# Side-chain changes at the interface of a minibinder and a MarR-family regulator

The target was a MarR-family transcriptional regulator from Acholeplasmataceae, or possibly one domain of it.

Target sequence: MDKKYLENDLHTGQARVLMYLHRNQSEVVYQKDIEAFFQIRGGTVTGMIDTLQNYEYIQRIDSEIDKRKKRIVLTPKGEEVALSAVKTTQDMENNIYELLTGQELLVFQGVVEKMNKFIDEEEAN

Starting sequence of the 66-residue minibinder: SDEGEELMRIIFRVLARQFIKEFGPDSKETKDLKKFLLHIVRFVRKELGNKEFAAQLQHVVDEEFN

Predicted starting complex, target first:
Amino acid sequence: MDKKYLENDLHTGQARVLMYLHRNQSEVVYQKDIEAFFQIRGGTVTGMIDTLQNYEYIQRIDSEIDKRKKRIVLTPKGEEVALSAVKTTQDMENNIYELLTGQELLVFQGVVEKMNKFIDEEEAN
Amino acid sequence: SDEGEELMRIIFRVLARQFIKEFGPDSKETKDLKKFLLHIVRFVRKELGNKEFAAQLQHVVDEEFN
């Protein structure tokens, strides 16, 4: 995972933030929105945002809606990297999606049923 | 690791989509998978103590089985 994103000098978490900003580019995004979506402490998100800003992939700009907050927005350079990260993730998903046959899914469903029964019985005790 | 966590999120998403396609969104099979994935989320949260990763997995489940 990180190896594929390293072509753009990104760790997986950083790539995910850029992809989130791309997906939500029609919205006003604040740091708190990123914290809530990723369920990560603000200090950790601040560090990620600082790094992405140093790479010139994002900017913090004043919010006209809430003057106490800064909006997090992609730069044109950040947008290009975000799109590359989206494609990398989609390619991995497609490759994994193609691995299993319908027969293999039926066998796996049987495993799922057995595991659920075991877990339910363990939790009842 | 960040690599293992990303792979697990992808696996959750792909399995959900495959089951929905193969068995339908309201099938017993698809509901069983959702239950199983939620057991994994609970394990990550309680036994591994990784609340952030568990929340990320929960978000994938919510998106795919919504």

The site was mostly helical. Binder helix 1 lay against the target's N-terminus and a largely nonpolar surface from M92 to Q109, helix 2 followed the target from Q109 to E123, and helix 3 reached target R16 and the region around F37. Structures and outcomes alike were computed rather than measured, with each effect resting on how a predicted interface was rated. Every binder mutant was made from, and compared with, the best design so far, termed the reference.

## Helix 1 and the surface around target Y97

The first mutant combined Q18A and E63D. Binder Q18 had hydrogen-bonded to the backbone of target Y97 and rested against Y97, L100 and L105, whereas E63 had no stable partner. The modelled interface improved, and this mutant became the reference. A18 still touched Y97 and L105, and D63 formed a salt bridge with target R23. Either a compact side chain on that nonpolar surface or the new charge pair could have outweighed the lost hydrogen bond.

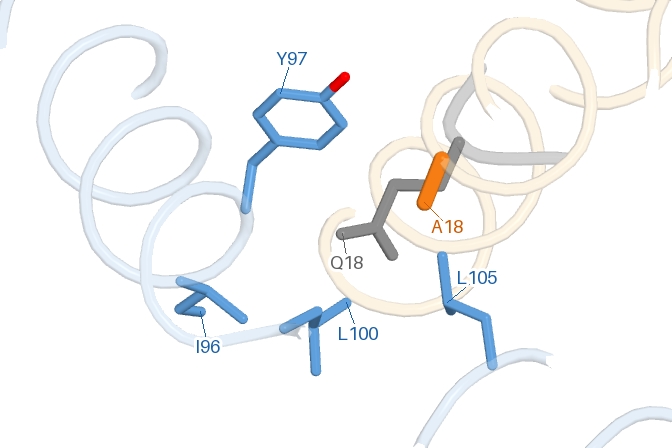
Q18A with target I96, Y97, L100 and L105, showing the old side chain in gray, the new one in orange and target residues in blue. These views use one predicted model apiece and draw its polar contacts as dashes; the text goes by what most predictions agree on, which may be fewer bonds.

V14L and F23S altered a valine seated against target E93, I96 and Y97 and a phenylalanine against target L105 and L106. The pair was predicted to diminish binding sharply. The binder could not be placed reliably, so crowding by leucine and loss of the aromatic ring remained only possible causes.

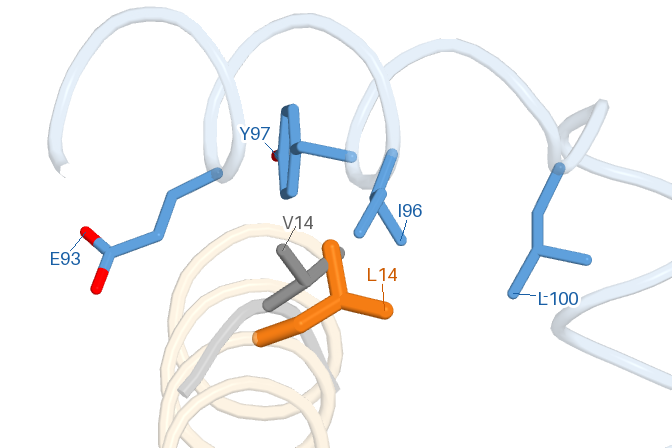
V14L with target E93, I96, Y97 and L100.

E22K, H39N and Q56M changed residues that had touched target L105, I119 and, marginally, R16, respectively. Together they were expected to enhance affinity, and all were carried forward. K22 spanned target G102, L105 and L106, N39 retained I119, and M56 settled against R16, with which binder E6 regained a salt bridge. The flexible lysine and methionine chains may have covered more surface, although no substitution was tested alone.

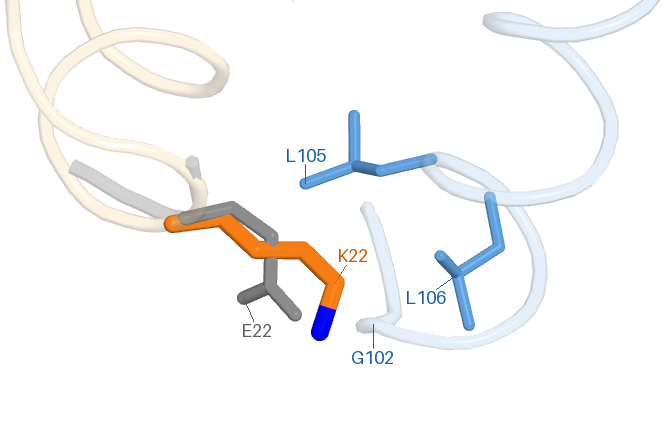
E22K beside target G102, L105 and L106.

## The central surface shared by helices 1 and 2

V14M, R17I and F36Y were introduced together. Binder V14 had sat against target E93, I96 and Y97, R17 had grazed Y97, and F36 had contacted target V112 and M115, with a backbone hydrogen bond to N116. The modelled interface deteriorated severely. No dependable arrangement of the complex emerged; the larger side chains at 14 or 36 may not have fitted.

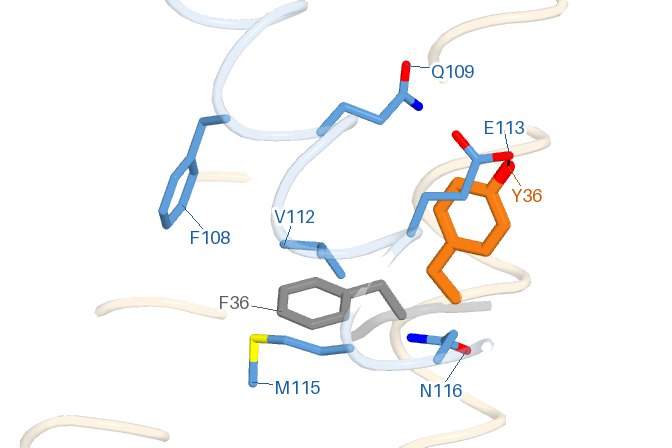
F36Y among target F108, Q109, V112, E113, M115 and N116.

Another mutant carried E3L, A18G and D32L. Binder E3 had brushed target M1 and D2, A18 had touched target Y97 and L105, and D32 had lain near the like-charged target E113, with a backbone hydrogen bond to N116. Affinity was expected to be reduced. L3 found no lasting partner, and G18 scarcely reached the target. L32 kept the backbone bond and contacted E113, but binder K28 lost its salt bridge to that residue. These losses, and glycine's poor helix propensity, probably outweighed any relief of repulsion.

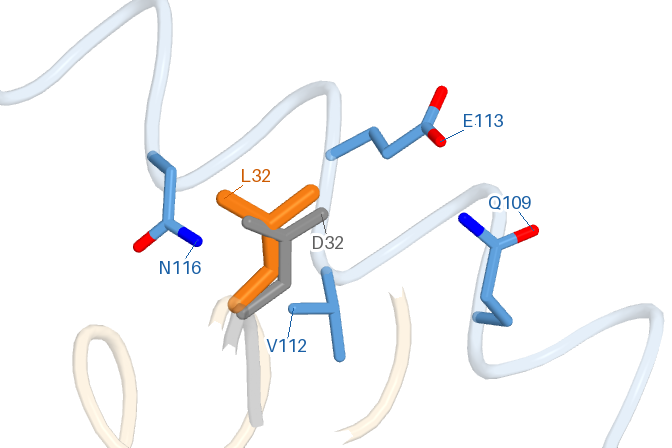
D32L near target Q109, V112, E113 and N116.

F19N and K22L replaced a ring lying on target L105, F108 and Q109 and a lysine stretched across target G102, L105 and L106. The combination was predicted to diminish binding. N19 made only a hydrogen bond to Q109 and L22 touched only L105, suggesting that the polar bond could not repay the lost nonpolar coverage.

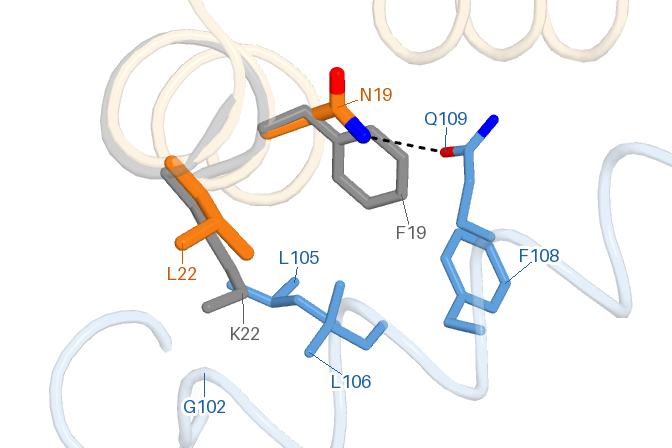
K22L and F19N with target G102, L105, L106, F108 and Q109.

A18N was paired with M56Q, at positions that had contacted target Y97 and L105, and target R16, respectively. A large reduction in affinity was expected. N18 kept the same neighbours, while Q56 lay against target F38 instead of R16. Because earlier references had accommodated Q56, the polar amide at 18 seemed the likelier cause.

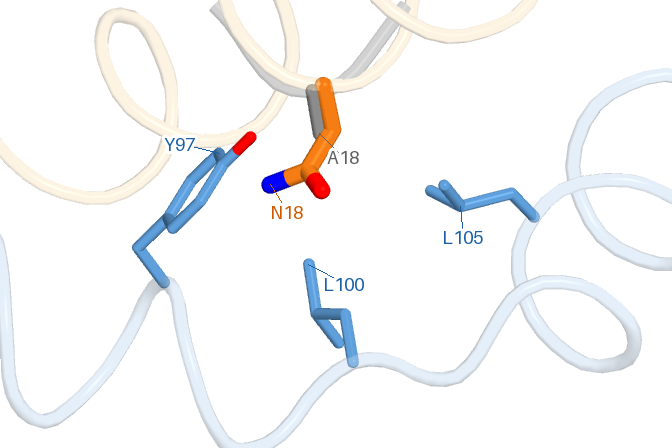
A18N beside target Y97, L100 and L105.

## The polar flanks and the surface between them

K21R, K35R and H59Q involved all three helices. Binder K21 had skimmed target Y97, K35 had touched target N116 and paired with D120, and H59 had rested on target F37 while hydrogen-bonding to its backbone. The modelled interface deteriorated markedly. R21 gained a hydrogen bond to Y97 and R35 preserved the lysine's contacts, but Q59 touched F37 without the backbone bond, and binder D63 lost its bridge to target R23. Weaker anchoring of helix 3 was a plausible explanation.

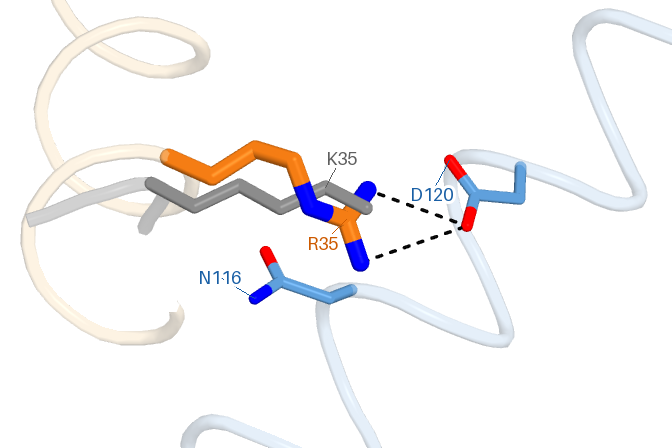
K35R with target N116 and D120.

R42F and M56F placed rings where the binder had formed a salt bridge with target E123 and leaned on target R16. Binding was predicted to diminish greatly. F42 had no consistent contact, and although F56 stayed on R16, helix 3 lost its contact with target I40 and its hydrogen bond to F37. New contacts from binder D2 to target T12, G13 and R16 apparently did not compensate.

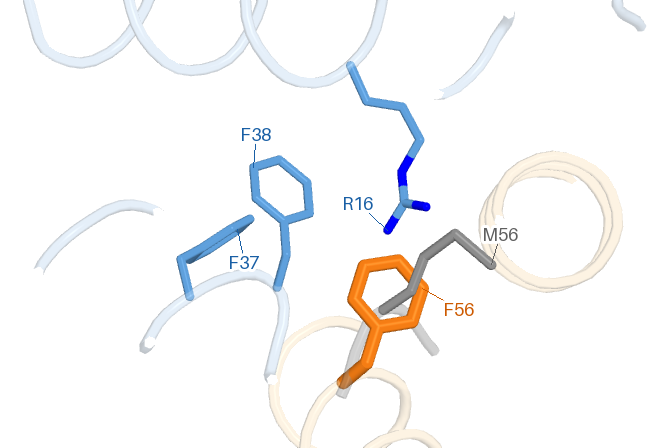
M56F near target R16, F37 and F38.

V14A and F19T shortened the side chains facing target E93, I96 and Y97, and target L105, F108 and Q109. This mutant was expected to reduce affinity substantially. A14 reached only I96, and T19 made glancing contact with L105 and Q109. Binder K21 and L33 picked up target Y97 and F108, respectively, yet the central surface was probably left underfilled.

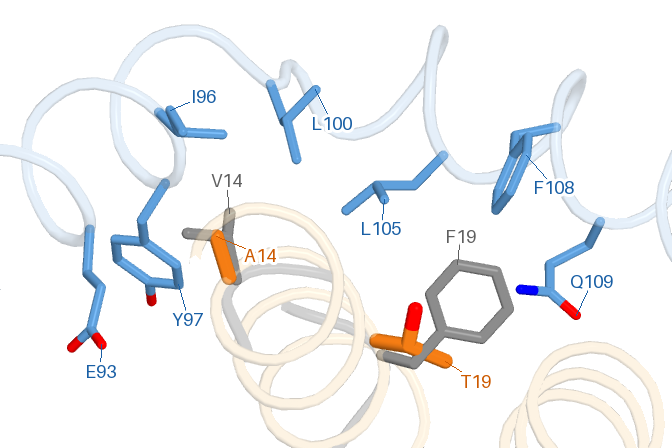
V14A and F19T with target E93, I96, Y97, L100, L105, F108 and Q109.

D2E and R9I both lay near target R16, which binder D2 had only brushed and binder R9 had approached with a like charge. The pair was predicted to boost binding and entered the reference. E2 touched and hydrogen-bonded to target T12, while I9 had little contact with R16. Binder E5 and E52 gained salt bridges to R16, and M56 added target F38. Removing a positive charge may have let R16 engage the binder's acids, although the longer reach of E2 could also have contributed.

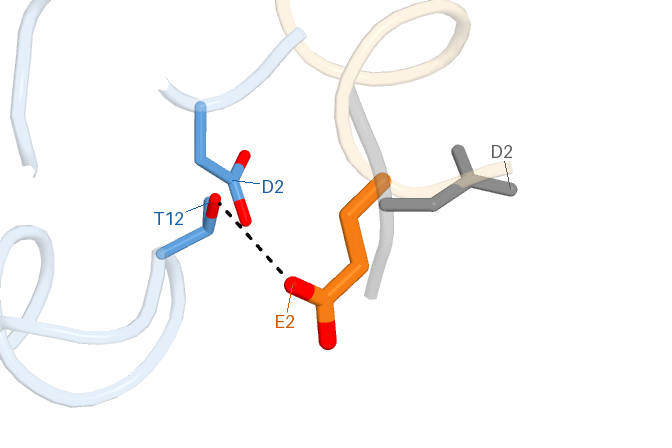
Binder D2E with the target's own D2 and T12.

E3K and K35H replaced a glutamate lying against target M1 and D2 and the lysine that touched target N116 and bridged to D120. The modelled interface deteriorated. K3 made no persistent contact, while H35 touched both former partners but held D120 through a hydrogen bond. A mostly neutral histidine presumably suited that acid less well, and the lost N-terminal contacts may have added to the cost.

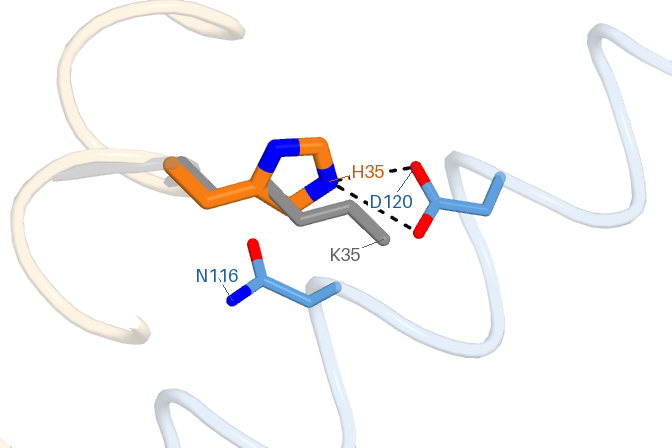
K35H beside target N116 and D120.

## Along the contact face of helix 1

L15Q and K22N put amides at positions that had covered target F108 and target G102, L105 and L106. They were expected to reduce affinity considerably. Q15 remained against F108, N22 retained only L105, and binder E5 lost its bridge to target R16. Polar groups were probably a poor match for this hydrophobic stretch.

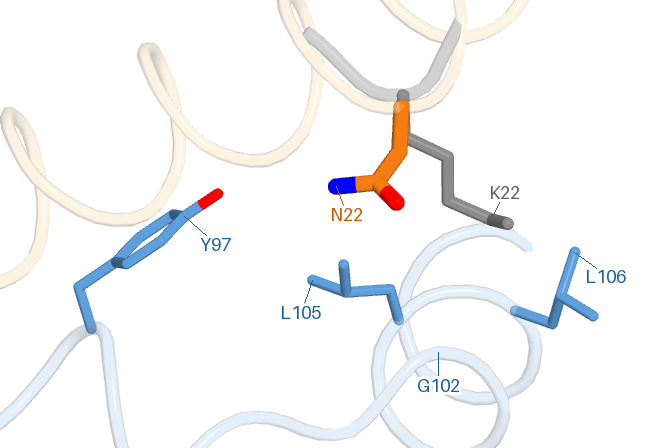
K22N with target Y97, G102, L105 and L106.

E6Y accompanied E29D. Binder E6 had touched target T12 and paired with R16, and E29 had rested on target Q109. Diminished binding was predicted. Y6 instead contacted target Y5 and M92 and hydrogen-bonded to T89, while D29 kept Q109. The charge pair with R16 may have been worth more than the ring's new contacts.

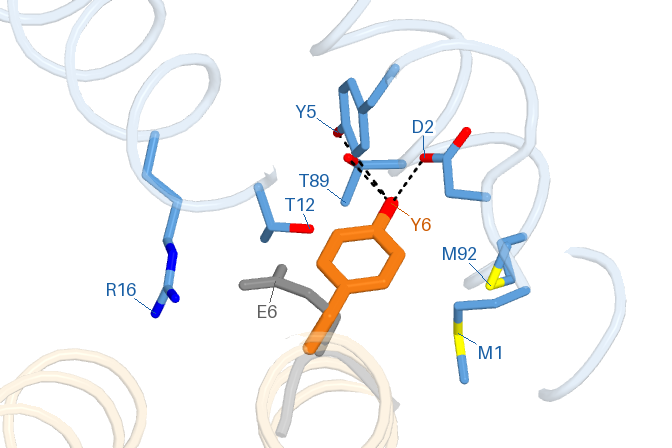
E6Y among target M1, D2, Y5, T12, R16, T89 and M92.

I10E and F23W changed an isoleucine set against target T89, M92 and E93 and a phenylalanine on target L106. Here the modelled interface deteriorated greatly. E10 kept those neighbours but brought a negative charge close to E93. W23 spread across target L105, L106 and Q109, while binder K22 lost target G102. Repulsion and partial burial of the acid were likely costs, though the bulkier ring could not be excluded.

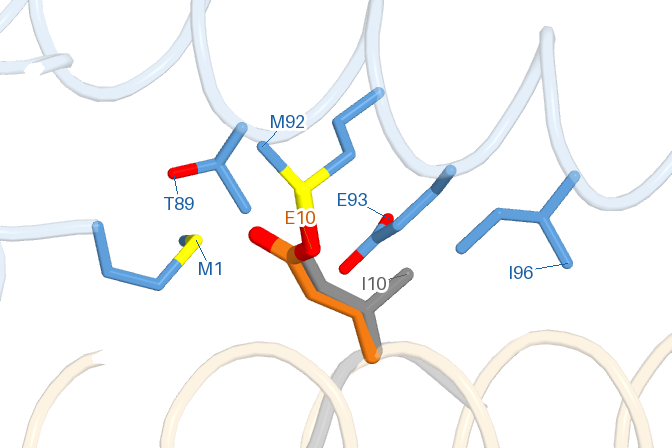
I10E near target M1, T89, M92, E93 and I96.

L15K, E29L and M56S altered contacts with target F108, with Q109, and with R16 and F38, respectively. The set was predicted to diminish binding severely. Its placement on the target was too uncertain for contacts to explain the result, although a charge at the previously nonpolar position 15 may have been costly.

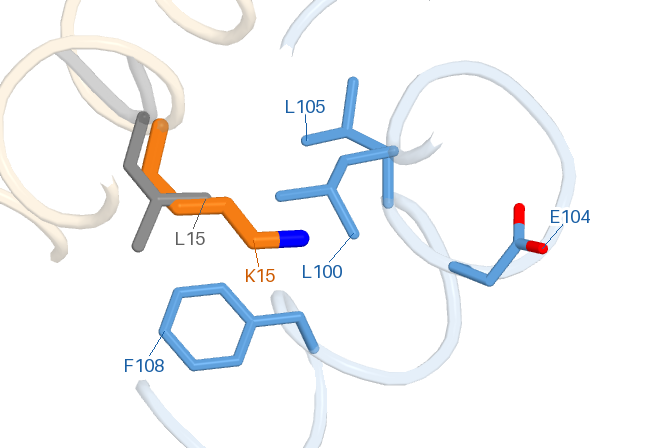
L15K with target L100, E104, L105 and F108.

V14W, M56Y and H59M affected the valine facing target E93, I96 and Y97, the methionine on target R16 and F38, and the histidine bonded to target F37. Affinity was expected to be much reduced. Again, no reliable binding geometry was obtained. Tryptophan may have overfilled a space suited to valine, but the helix 3 substitutions prevented a firm attribution.

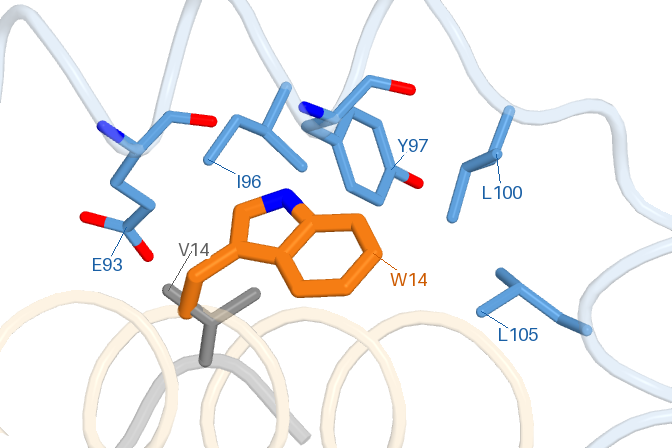
V14W among target E93, I96, Y97, L100 and L105.

A18I and K21R enlarged an alanine touching target Y97 and L105 and a lysine at the edge of Y97. The modelled interface deteriorated sharply. I18 kept the same partners and R21 hydrogen-bonded to Y97, but binder F19 lost target L105 and binder K22 lost target G102. The branched isoleucine may have propped the helix away, although K21R had also appeared in another strongly disfavored mutant.

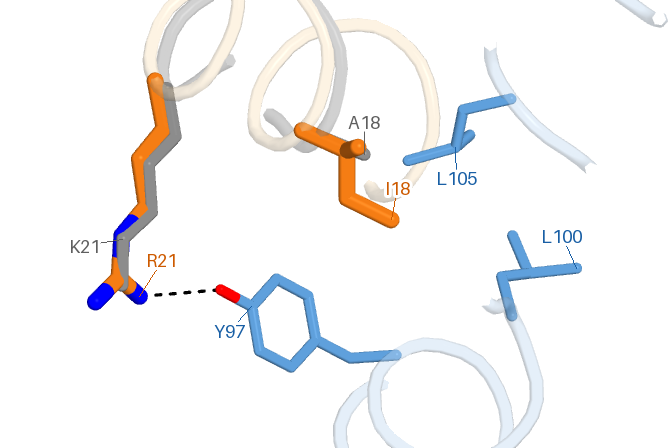
A18I and K21R beside target Y97, L100 and L105.

## The interface as a whole

The best design carried D2E, R9I, Q18A, E22K, H39N, Q56M and E63D. Its interface was modelled with confidence, and the accumulated substitutions were expected to enhance affinity greatly over the start.

Final sequence: SEEGEELMIIIFRVLARAFIKKFGPDSKETKDLKKFLLNIVRFVRKELGNKEFAAMLQHVVDDEFN

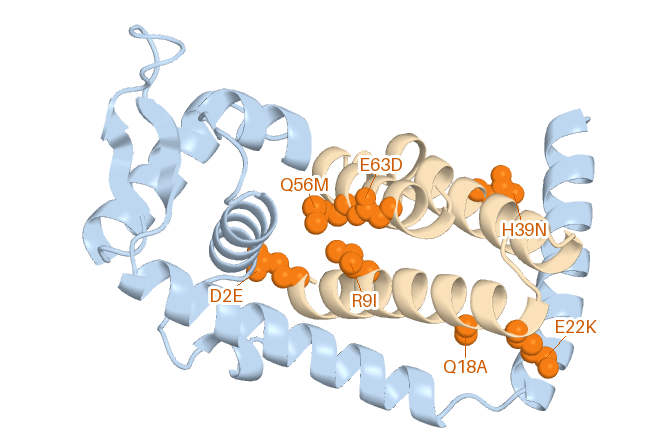
The final complex, with the target in pale blue, the binder in pale orange and side chains that differ from the start as orange spheres.

Because substitutions were always combined, preferences at single positions remained inferences. The predictions favored a closely fitted nonpolar face made of binder I10, V14, L15, F19, F23 and F36, set against the target from T89 to M115. Size appeared to matter as much as hydrophobicity: valine was preferred at 14, alanine at 18, and a long lysine at 22.

Around this face, the predictions favored acids at binder positions 5, 6 and 52 to meet target R16, with an uncharged residue at 9 and a flexible methionine at 56. They also favored basic side chains at 28, 35 and 42, opposite target E113, D120 and E123, and hydrogen bonds from binder E2 and H59 to target T12 and F37. They argued against resizing positions 14 and 18, placing polar or charged groups at 10, 15 or 19, and trading salt bridges for aromatic rings.